Biochemist: How does a small helical protein grip a site where exposed aromatic rings lie among arginines and histidines? The target is the RNA 2',3'-cyclic phosphodiesterase from Caldithrix sp.

Target sequence: MVIRTFIAIEIPAAVQNRIAELQDTLGEEGQRISWIKPRNIHLTLKFLGDTPEKQIEAIGSALERTLARSGQFEFAVRGLGAFPNLRRARVLWVGVEKSGDEFARLAKNINDELIQFGFAEENRKFTPHLTLGRVKSQLSQTFITAFKGIEFVGGKVVAQEVTVMRSDLRPAGAVYTPLKRMALADS

Starting binder: KPVTEEDQEEFQRLLKKLKKIQKASDVDLERLDDVFMEAVPVVNDNGMSDPYLDELFDVYDKA

Predicted complex (target, then binder):
């Protein structure tokens, strides 16, 4: 049996609540934007896709060993953006303020460790973000003006652990289940 | 910058990946977004023309 999995940093409830308030403020009454449920918002480090369920324990153990040597770090959740841009937006996101190269090193270490399980090497630069919503139709100029005017501050987060997440795709939206939480070093 | 054979191969790899995700019976929208966010800069950063970009949007928007 295979299950769909990804590797992520979970976001604290306080930050999720600030994002929920942001979504309410931006509100397009749900017609132009499919908002990500605040409790589902996370920082994805690597998509694994269809993963043999029997491999999850081995993947978790391998990551535990590697991540135990990766130091904890602080980051700030702040800023808003749209991909590719606001006029042709498809993904709205909340930014992550970097503190050096810790995210790049973490993402690289996870990627390198998982090659042994047959997961593809990731060659692109890792750019952390939090998906806020998916754009279903072209954004109005009124929305674009409001979106540009917001200086979002979600709060500071200490990255203390990385989670192997199960994703179940349902008609009402994805359901996420944490399978294993793996601690970073408290240097 | 001229479009290289390597740029064309990378584009086709990402386009094929995007199509596979979009055509699945249960579309993984988060992964679709991730592949799309990888593919668009390949087109833009390598100076590939608008038809390449339009092809990515055509696949993405079907989901």
């Amino acid at each position: 049996m295979v299950i769909r999995t990804f590797i992520a940093i979970e976001i604290p409830a306080a930050v999720q609540n600030r994002i929920a308030e942001l979504q309410d403020t931006l509100g397009e009454e749900g017609q132009r934007i499919s908002w990500i449920k605040p409790r589902n918002i996370h920082l994805t480090l690597k998509f694994l896709g269809d993963t043999p369920e029997k491999q999850i324990e081995a993947i978790g153990s391998a990551l535990e060993r590697t991540l135990a040597r990766s130091g904890q770090f602080e980051f700030a959740v702040r800023g808003l953006g749209a991909f590719p841009n606001l006029r042709r937006a498809r993904v709205l996101w909340v930014g992550v303020e970097k503190s050096g190269d810790e995210f790049a090193r973490l993402a690289k270490n996870i990627n390198d460790e998982l090659i042994q399980f047959g997961f593809a090497e990731e060659n692109r630069k890792f750019t952390p973000h939090l998906t806020l919503g998916r754009v279903k139709s072209q954004l109005s100029q009124t929305f674009i003006t409001a979106f540009k005017g917001i200086e979002f501050v979600g709060g500071k987060v200490v990255a203390q652990e990385v989670t192997v997440m199960r994703s179940d795709l349902r008609p009402a939206g994805a359901v996420y289940t944490p399978l294993k939480r793996m601690a970073l070093a408290d240097s | 910058k001229p479009v290289t054979e390597e740029d064309q191969e990378e584009f086709q790899r990402l386009l094929k990946k995007l199509k596979k995700i979009q055509k699945a019976s249960d579309v993984d929208l988060e992964r679709l977004d991730d592949v799309f966010m990888e593919a668009v800069p390949v087109v833009n950063d390598n100076g590939m023309s608008d038809p390449y970009l339009d092809e990515l949007f055509d696949v993405y928007d079907k989901a």

Structural biologist: It has to match both greasy and charged surfaces, here mainly through its second and third helices. Every structure and every gain, loss or tie we discuss is a computational estimate, not a measurement.

Biochemist: The first trial gives the binder Leu29Met/Leu53Phe. What happens?

Structural biologist: Predicted binding is weaker. In helix 2, methionine rests against target Arg134 as leucine did, while Phe53 in helix 3 finds no lasting partner. Binder Asp28 also leaves target Leu169. The starting binder remains the working design.

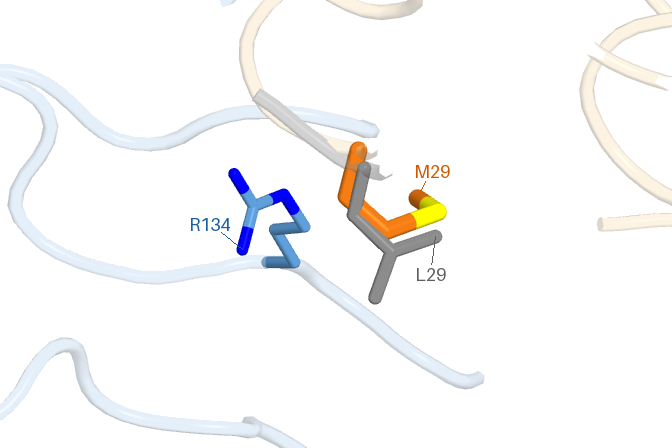
Leu29Met beside target Arg134, with the old side chain gray, the new one orange and target residues blue. Dashes in these pictures mark polar contacts in a single prediction; the description keeps to bonds found in a majority of the models.

Biochemist: And Glu9Lys/Met37Ala?

Structural biologist: Computed binding goes down, so neither stays. Position 9, in helix 1, makes no stable contact either way. Alanine in helix 2 keeps target Phe83 but cannot reach His129, and binder Asp34 loses its salt bridge to target Arg124. Either replacement could be responsible.

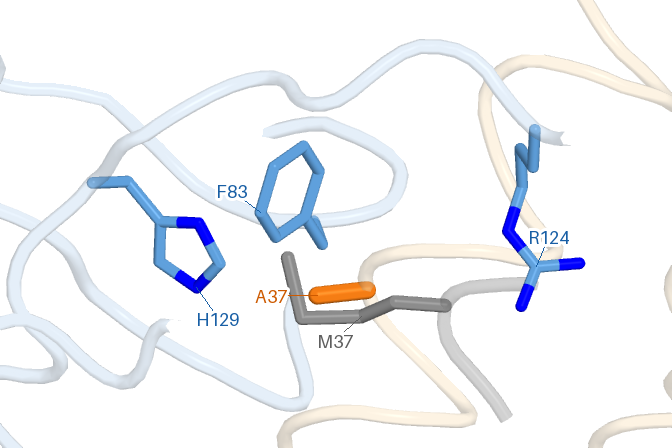
Met37Ala with target Phe83, Arg124 and His129.

Biochemist: What about Arg31Gln/Phe36Leu/Pro41Lys, all in helix 2?

Structural biologist: The modelled interface deteriorates sharply, and they are dropped. Gln31 still lies against target Phe47, and Lys41 only grazes target Thr127. Phe36 spanned target Phe83 and Arg90, whereas leucine reaches only Phe83. A flat ring may suit arginine's flat, charged end better.

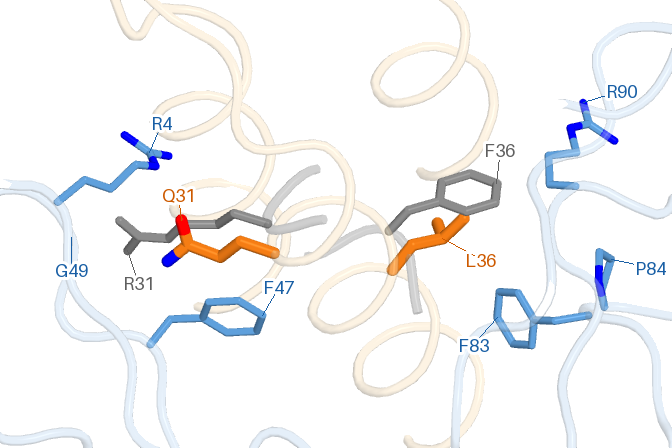
Phe36Leu and Arg31Gln near target Phe47, Phe83 and Arg90.

Biochemist: Next is Arg31Tyr/Asp34Tyr/Phe57His.

Structural biologist: Predicted binding is much weaker, leaving the working design unchanged. Both tyrosines touch target Phe47, but Tyr34 trades the salt bridge with target Arg124 for a hydrogen bond to Glu122. His57 loses target Arg90, and binder Glu30 loses its hydrogen bond to target Thr44. The added rings may disturb nearby polar pairings.

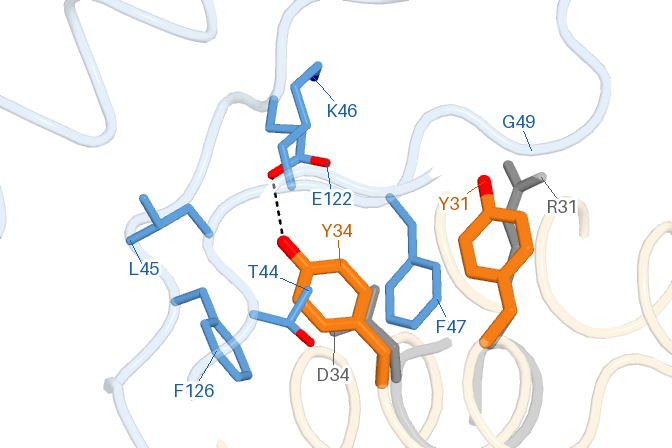
Asp34Tyr and Arg31Tyr near target Thr44, Phe47 and Glu122.

Biochemist: How does Phe57Ile/Tyr60Trp fare in helix 3?

Structural biologist: The modelled interface improves, and this becomes the working design. Ile57 keeps target Pro84 and Arg88 while releasing Arg90. Tyr60 touched target Arg90 and hydrogen-bonded to Arg134; tryptophan instead spreads across Arg90, Val91, Arg134 and Lys136. Its broad ring plausibly suits these long basic side chains, though the replacements share the credit. Binder Lys17 gains a salt bridge to target Glu122, while binder Asp34's bridge to target Arg124 proves dispensable.

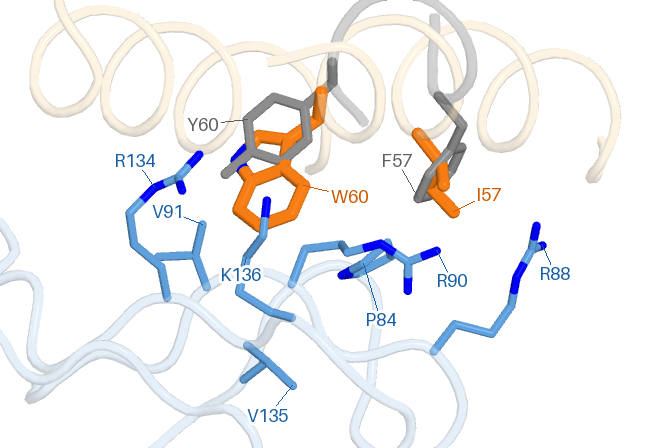
Tyr60Trp and Phe57Ile among target Pro84, Arg88, Arg90, Val91, Arg134 and Lys136.

Biochemist: From there, Phe36Leu/Asp54Asn/Ala63Gln?

Structural biologist: Computed binding drops steeply, so we keep the working design. The binder shifts, and Leu36 retains only target Phe83, giving up Pro84, Arg90 and Val91. Asn54 reduces the salt bridge with target Arg88 to a hydrogen bond, and terminal Gln63 finds no partner. Leu36 again accompanies a large loss, which implicates it without isolating it.

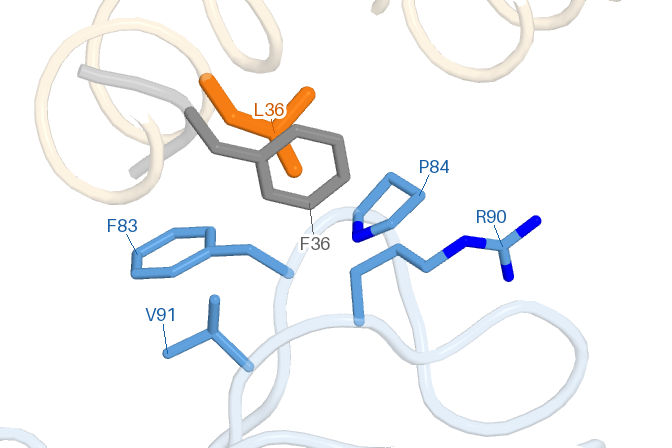
Phe36Leu with target Phe83, Pro84, Arg90 and Val91.

Biochemist: What does Asp33Phe/Asp45Leu/Asp54Phe do?

Structural biologist: It is computed to be strongly unfavorable and is discarded. The aspartates paired with target Arg134, Lys125 and Arg88, respectively. Hydrophobic side chains cannot balance those charges, a likely cause, but the variant has no reliable placement from which to read new contacts.

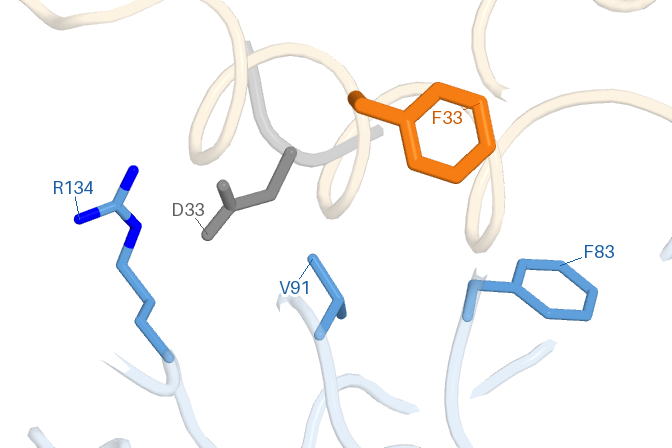
Asp33Phe laid onto the earlier design's pose, near target Phe83, Val91 and Arg134.

Biochemist: And Lys17Arg/Asp54Glu/Trp60Glu?

Structural biologist: The modelled interaction gets weaker, and none carries forward. Glu54 preserves the bridge to target Arg88, while Arg17 exchanges the bridge to target Glu122 for a hydrogen bond to Asn123. Glu60 pairs with target Arg134 but abandons Val91 and Lys136, suggesting that broad coverage matters more here than added charge.

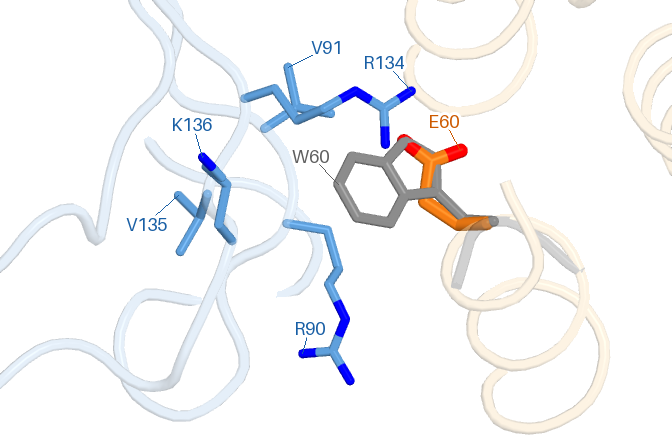
Trp60Glu with target Arg90, Val91, Arg134 and Lys136.

Biochemist: Then Glu30Asn/Ile57Val/Asp61Gln?

Structural biologist: Predicted binding is far weaker, with no dependable binding position, so the working design stands. Glu30 hydrogen-bonded to target His42 and Tyr176, Ile57 covered Pro84 and Arg88, and Asp61 paired with Arg90. Lost reach and charge could both matter.

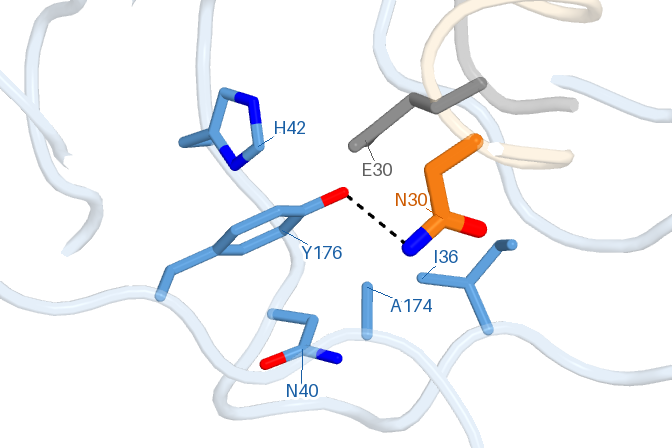
Glu30Asn near target Asn40, His42 and Tyr176.

Biochemist: What of Lys17Leu/Asp34Trp/Asp61Val?

Structural biologist: The modelled interface deteriorates greatly, and the set is rejected. Trp34 touches target Thr44, Leu45, Phe47, Asn123 and Phe126, but loses aspartate's hydrogen bond to His129. Leu17 and Val61 forfeit salt bridges to target Glu122 and Arg90. The extra packing apparently cannot repay those polar losses.

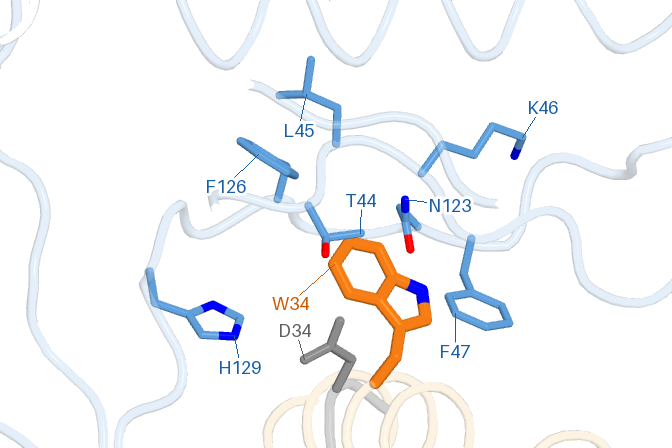
Asp34Trp among target Thr44, Leu45, Phe47, Asn123, Phe126 and His129.

Biochemist: How about Pro41Leu/Asn44Gln/Leu53Thr?

Structural biologist: Computed binding goes up, and all three join the working design. Leu41 keeps proline's contact with target Phe83 and adds Thr127. Further along helix 2, the longer Gln44 hydrogen-bonds to the backbone of target Pro84, which asparagine merely brushed. Thr53 touches Pro84 as leucine did. Better reach probably helps, as might removing a helical proline.

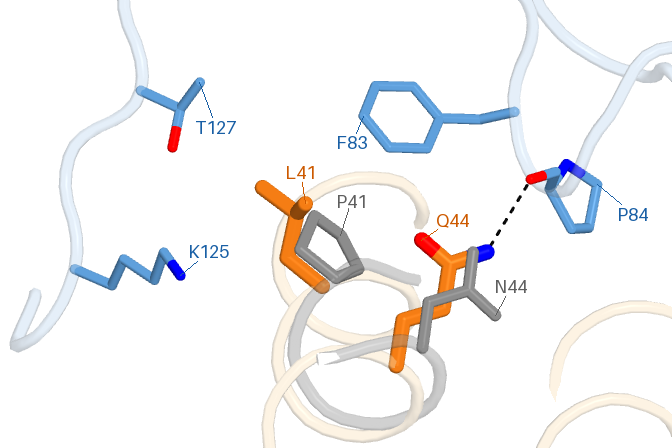
Pro41Leu and Asn44Gln near target Phe83, Pro84 and Thr127.

Biochemist: Now Met37Ala/Asp45Glu.

Structural biologist: Predicted binding is essentially unchanged, and the working design stays. Alanine keeps target Phe83 but loses Val91, Trp93 and His129. Glu45, like aspartate, only skims target Lys125. The contacts do not explain the tie, but methionine seems nonessential in this setting.

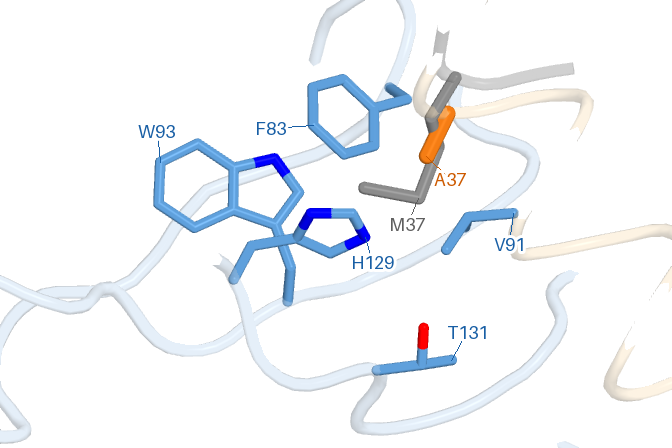
Met37Ala with target Phe83, Val91, Trp93 and His129.

Biochemist: What follows from Glu30Arg/Asp33Glu/Met37Phe?

Structural biologist: The modelled interaction gets much weaker, so these are set aside. Arg30 keeps a hydrogen bond to target Thr44 but loses those to His42 and Tyr176. Glu33 still pairs with target Arg134, and Phe37 trades target Val91 for Thr127. Reversing charge in a basic site is a plausible cause, though all three side chains also grow.

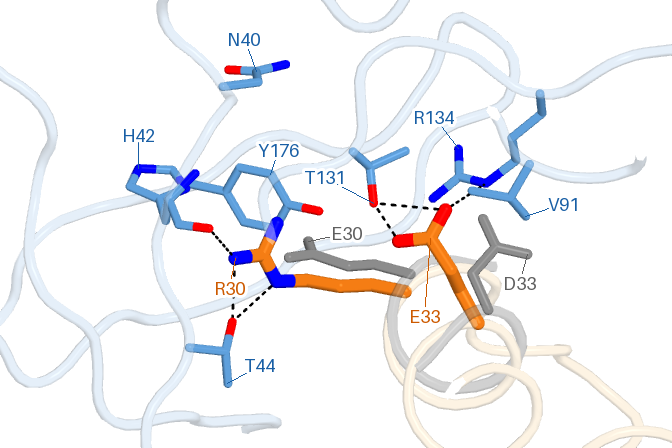
Glu30Arg and Asp33Glu near target His42, Thr44, Arg134 and Tyr176.

Biochemist: And Lys17Leu/Gln44Ala?

Structural biologist: Computed binding falls a long way, and neither is kept. Lys17's salt bridge, by now to target Glu121, disappears, as does Gln44's hydrogen bond to the target Pro84 backbone. Neither nonpolar substitute holds a contact, so one or both links probably matter.

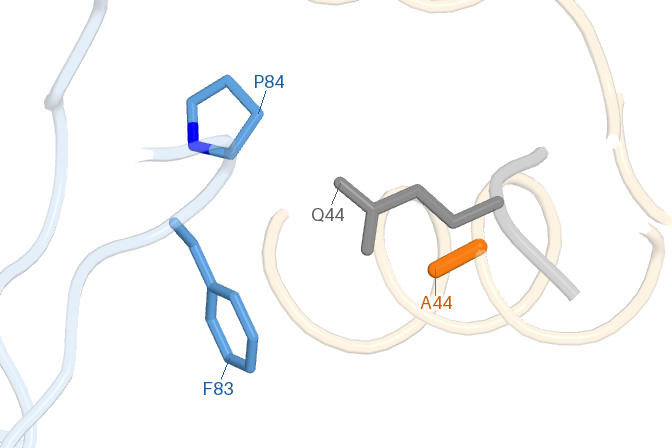
Gln44Ala beside target Phe83 and Pro84.

Biochemist: What about Val27Phe/Arg31Val/Leu41Tyr?

Structural biologist: That is computed to be highly unfavorable and is not adopted. Loop residue Val27 scarcely met target Leu169, Arg31 lay against Phe47, and Leu41 against Phe83 and Thr127. The rings might crowd the interface, but without a trustworthy placement the cause is unclear.

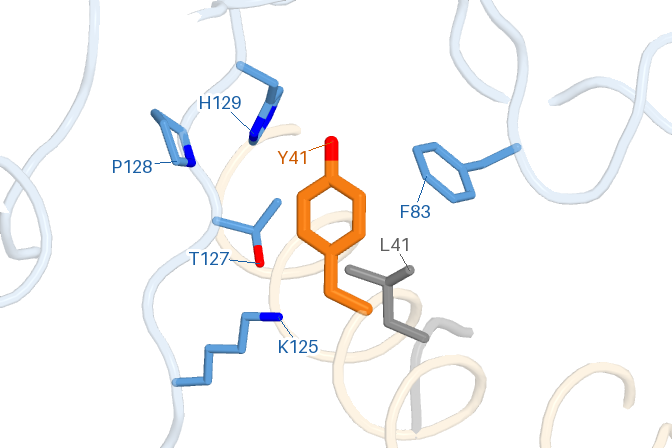
Leu41Tyr near target Phe83, Lys125 and Thr127.

Biochemist: Which design is best overall?

Structural biologist: The one carrying Pro41Leu/Asn44Gln/Leu53Thr/Phe57Ile/Tyr60Trp. Its interface is confidently modelled, and its predicted binding is stronger than the starting binder's.

Final binder: KPVTEEDQEEFQRLLKKLKKIQKASDVDLERLDDVFMEAVLVVQDNGMSDPYTDELIDVWDKA

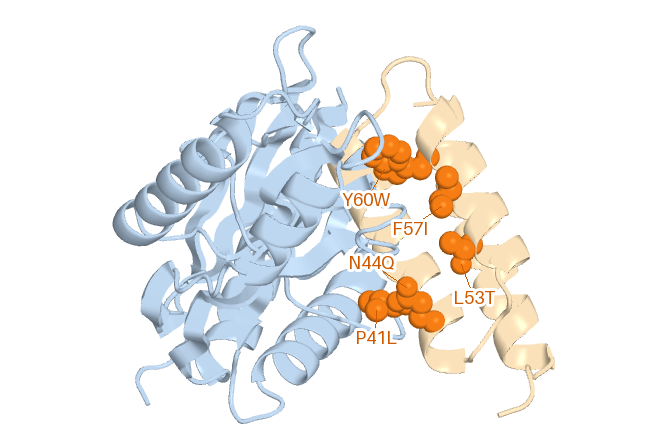
The final complex, with the target pale blue, the binder pale orange and side chains that differ from the start as orange spheres.

Biochemist: So what does this target want?

Structural biologist: The predictions favor a hydrophobic patch ringed by matched polar groups, although every trial combined replacements, so individual roles are inferred. On the binder, Phe36, Val40 and Leu41 cover target Phe83, Ile57 meets target Pro84, and a broad ring at 60 spans target Arg90, Val91 and Arg134. Position 37 can tolerate alanine.

Binder acids at 28, 33, 54 and 61 answer target Arg4, Arg134, Arg88 and Arg90. Glu30 hydrogen-bonds to target His42, Thr44 and Tyr176, Gln44 reaches the target Pro84 backbone, and Lys17 pairs with target Glu121. The predictions argue against shrinking binder Phe36, putting bulky rings at 34, shortening or reversing the charge of Glu30, and exchanging these polar links for hydrophobic side chains.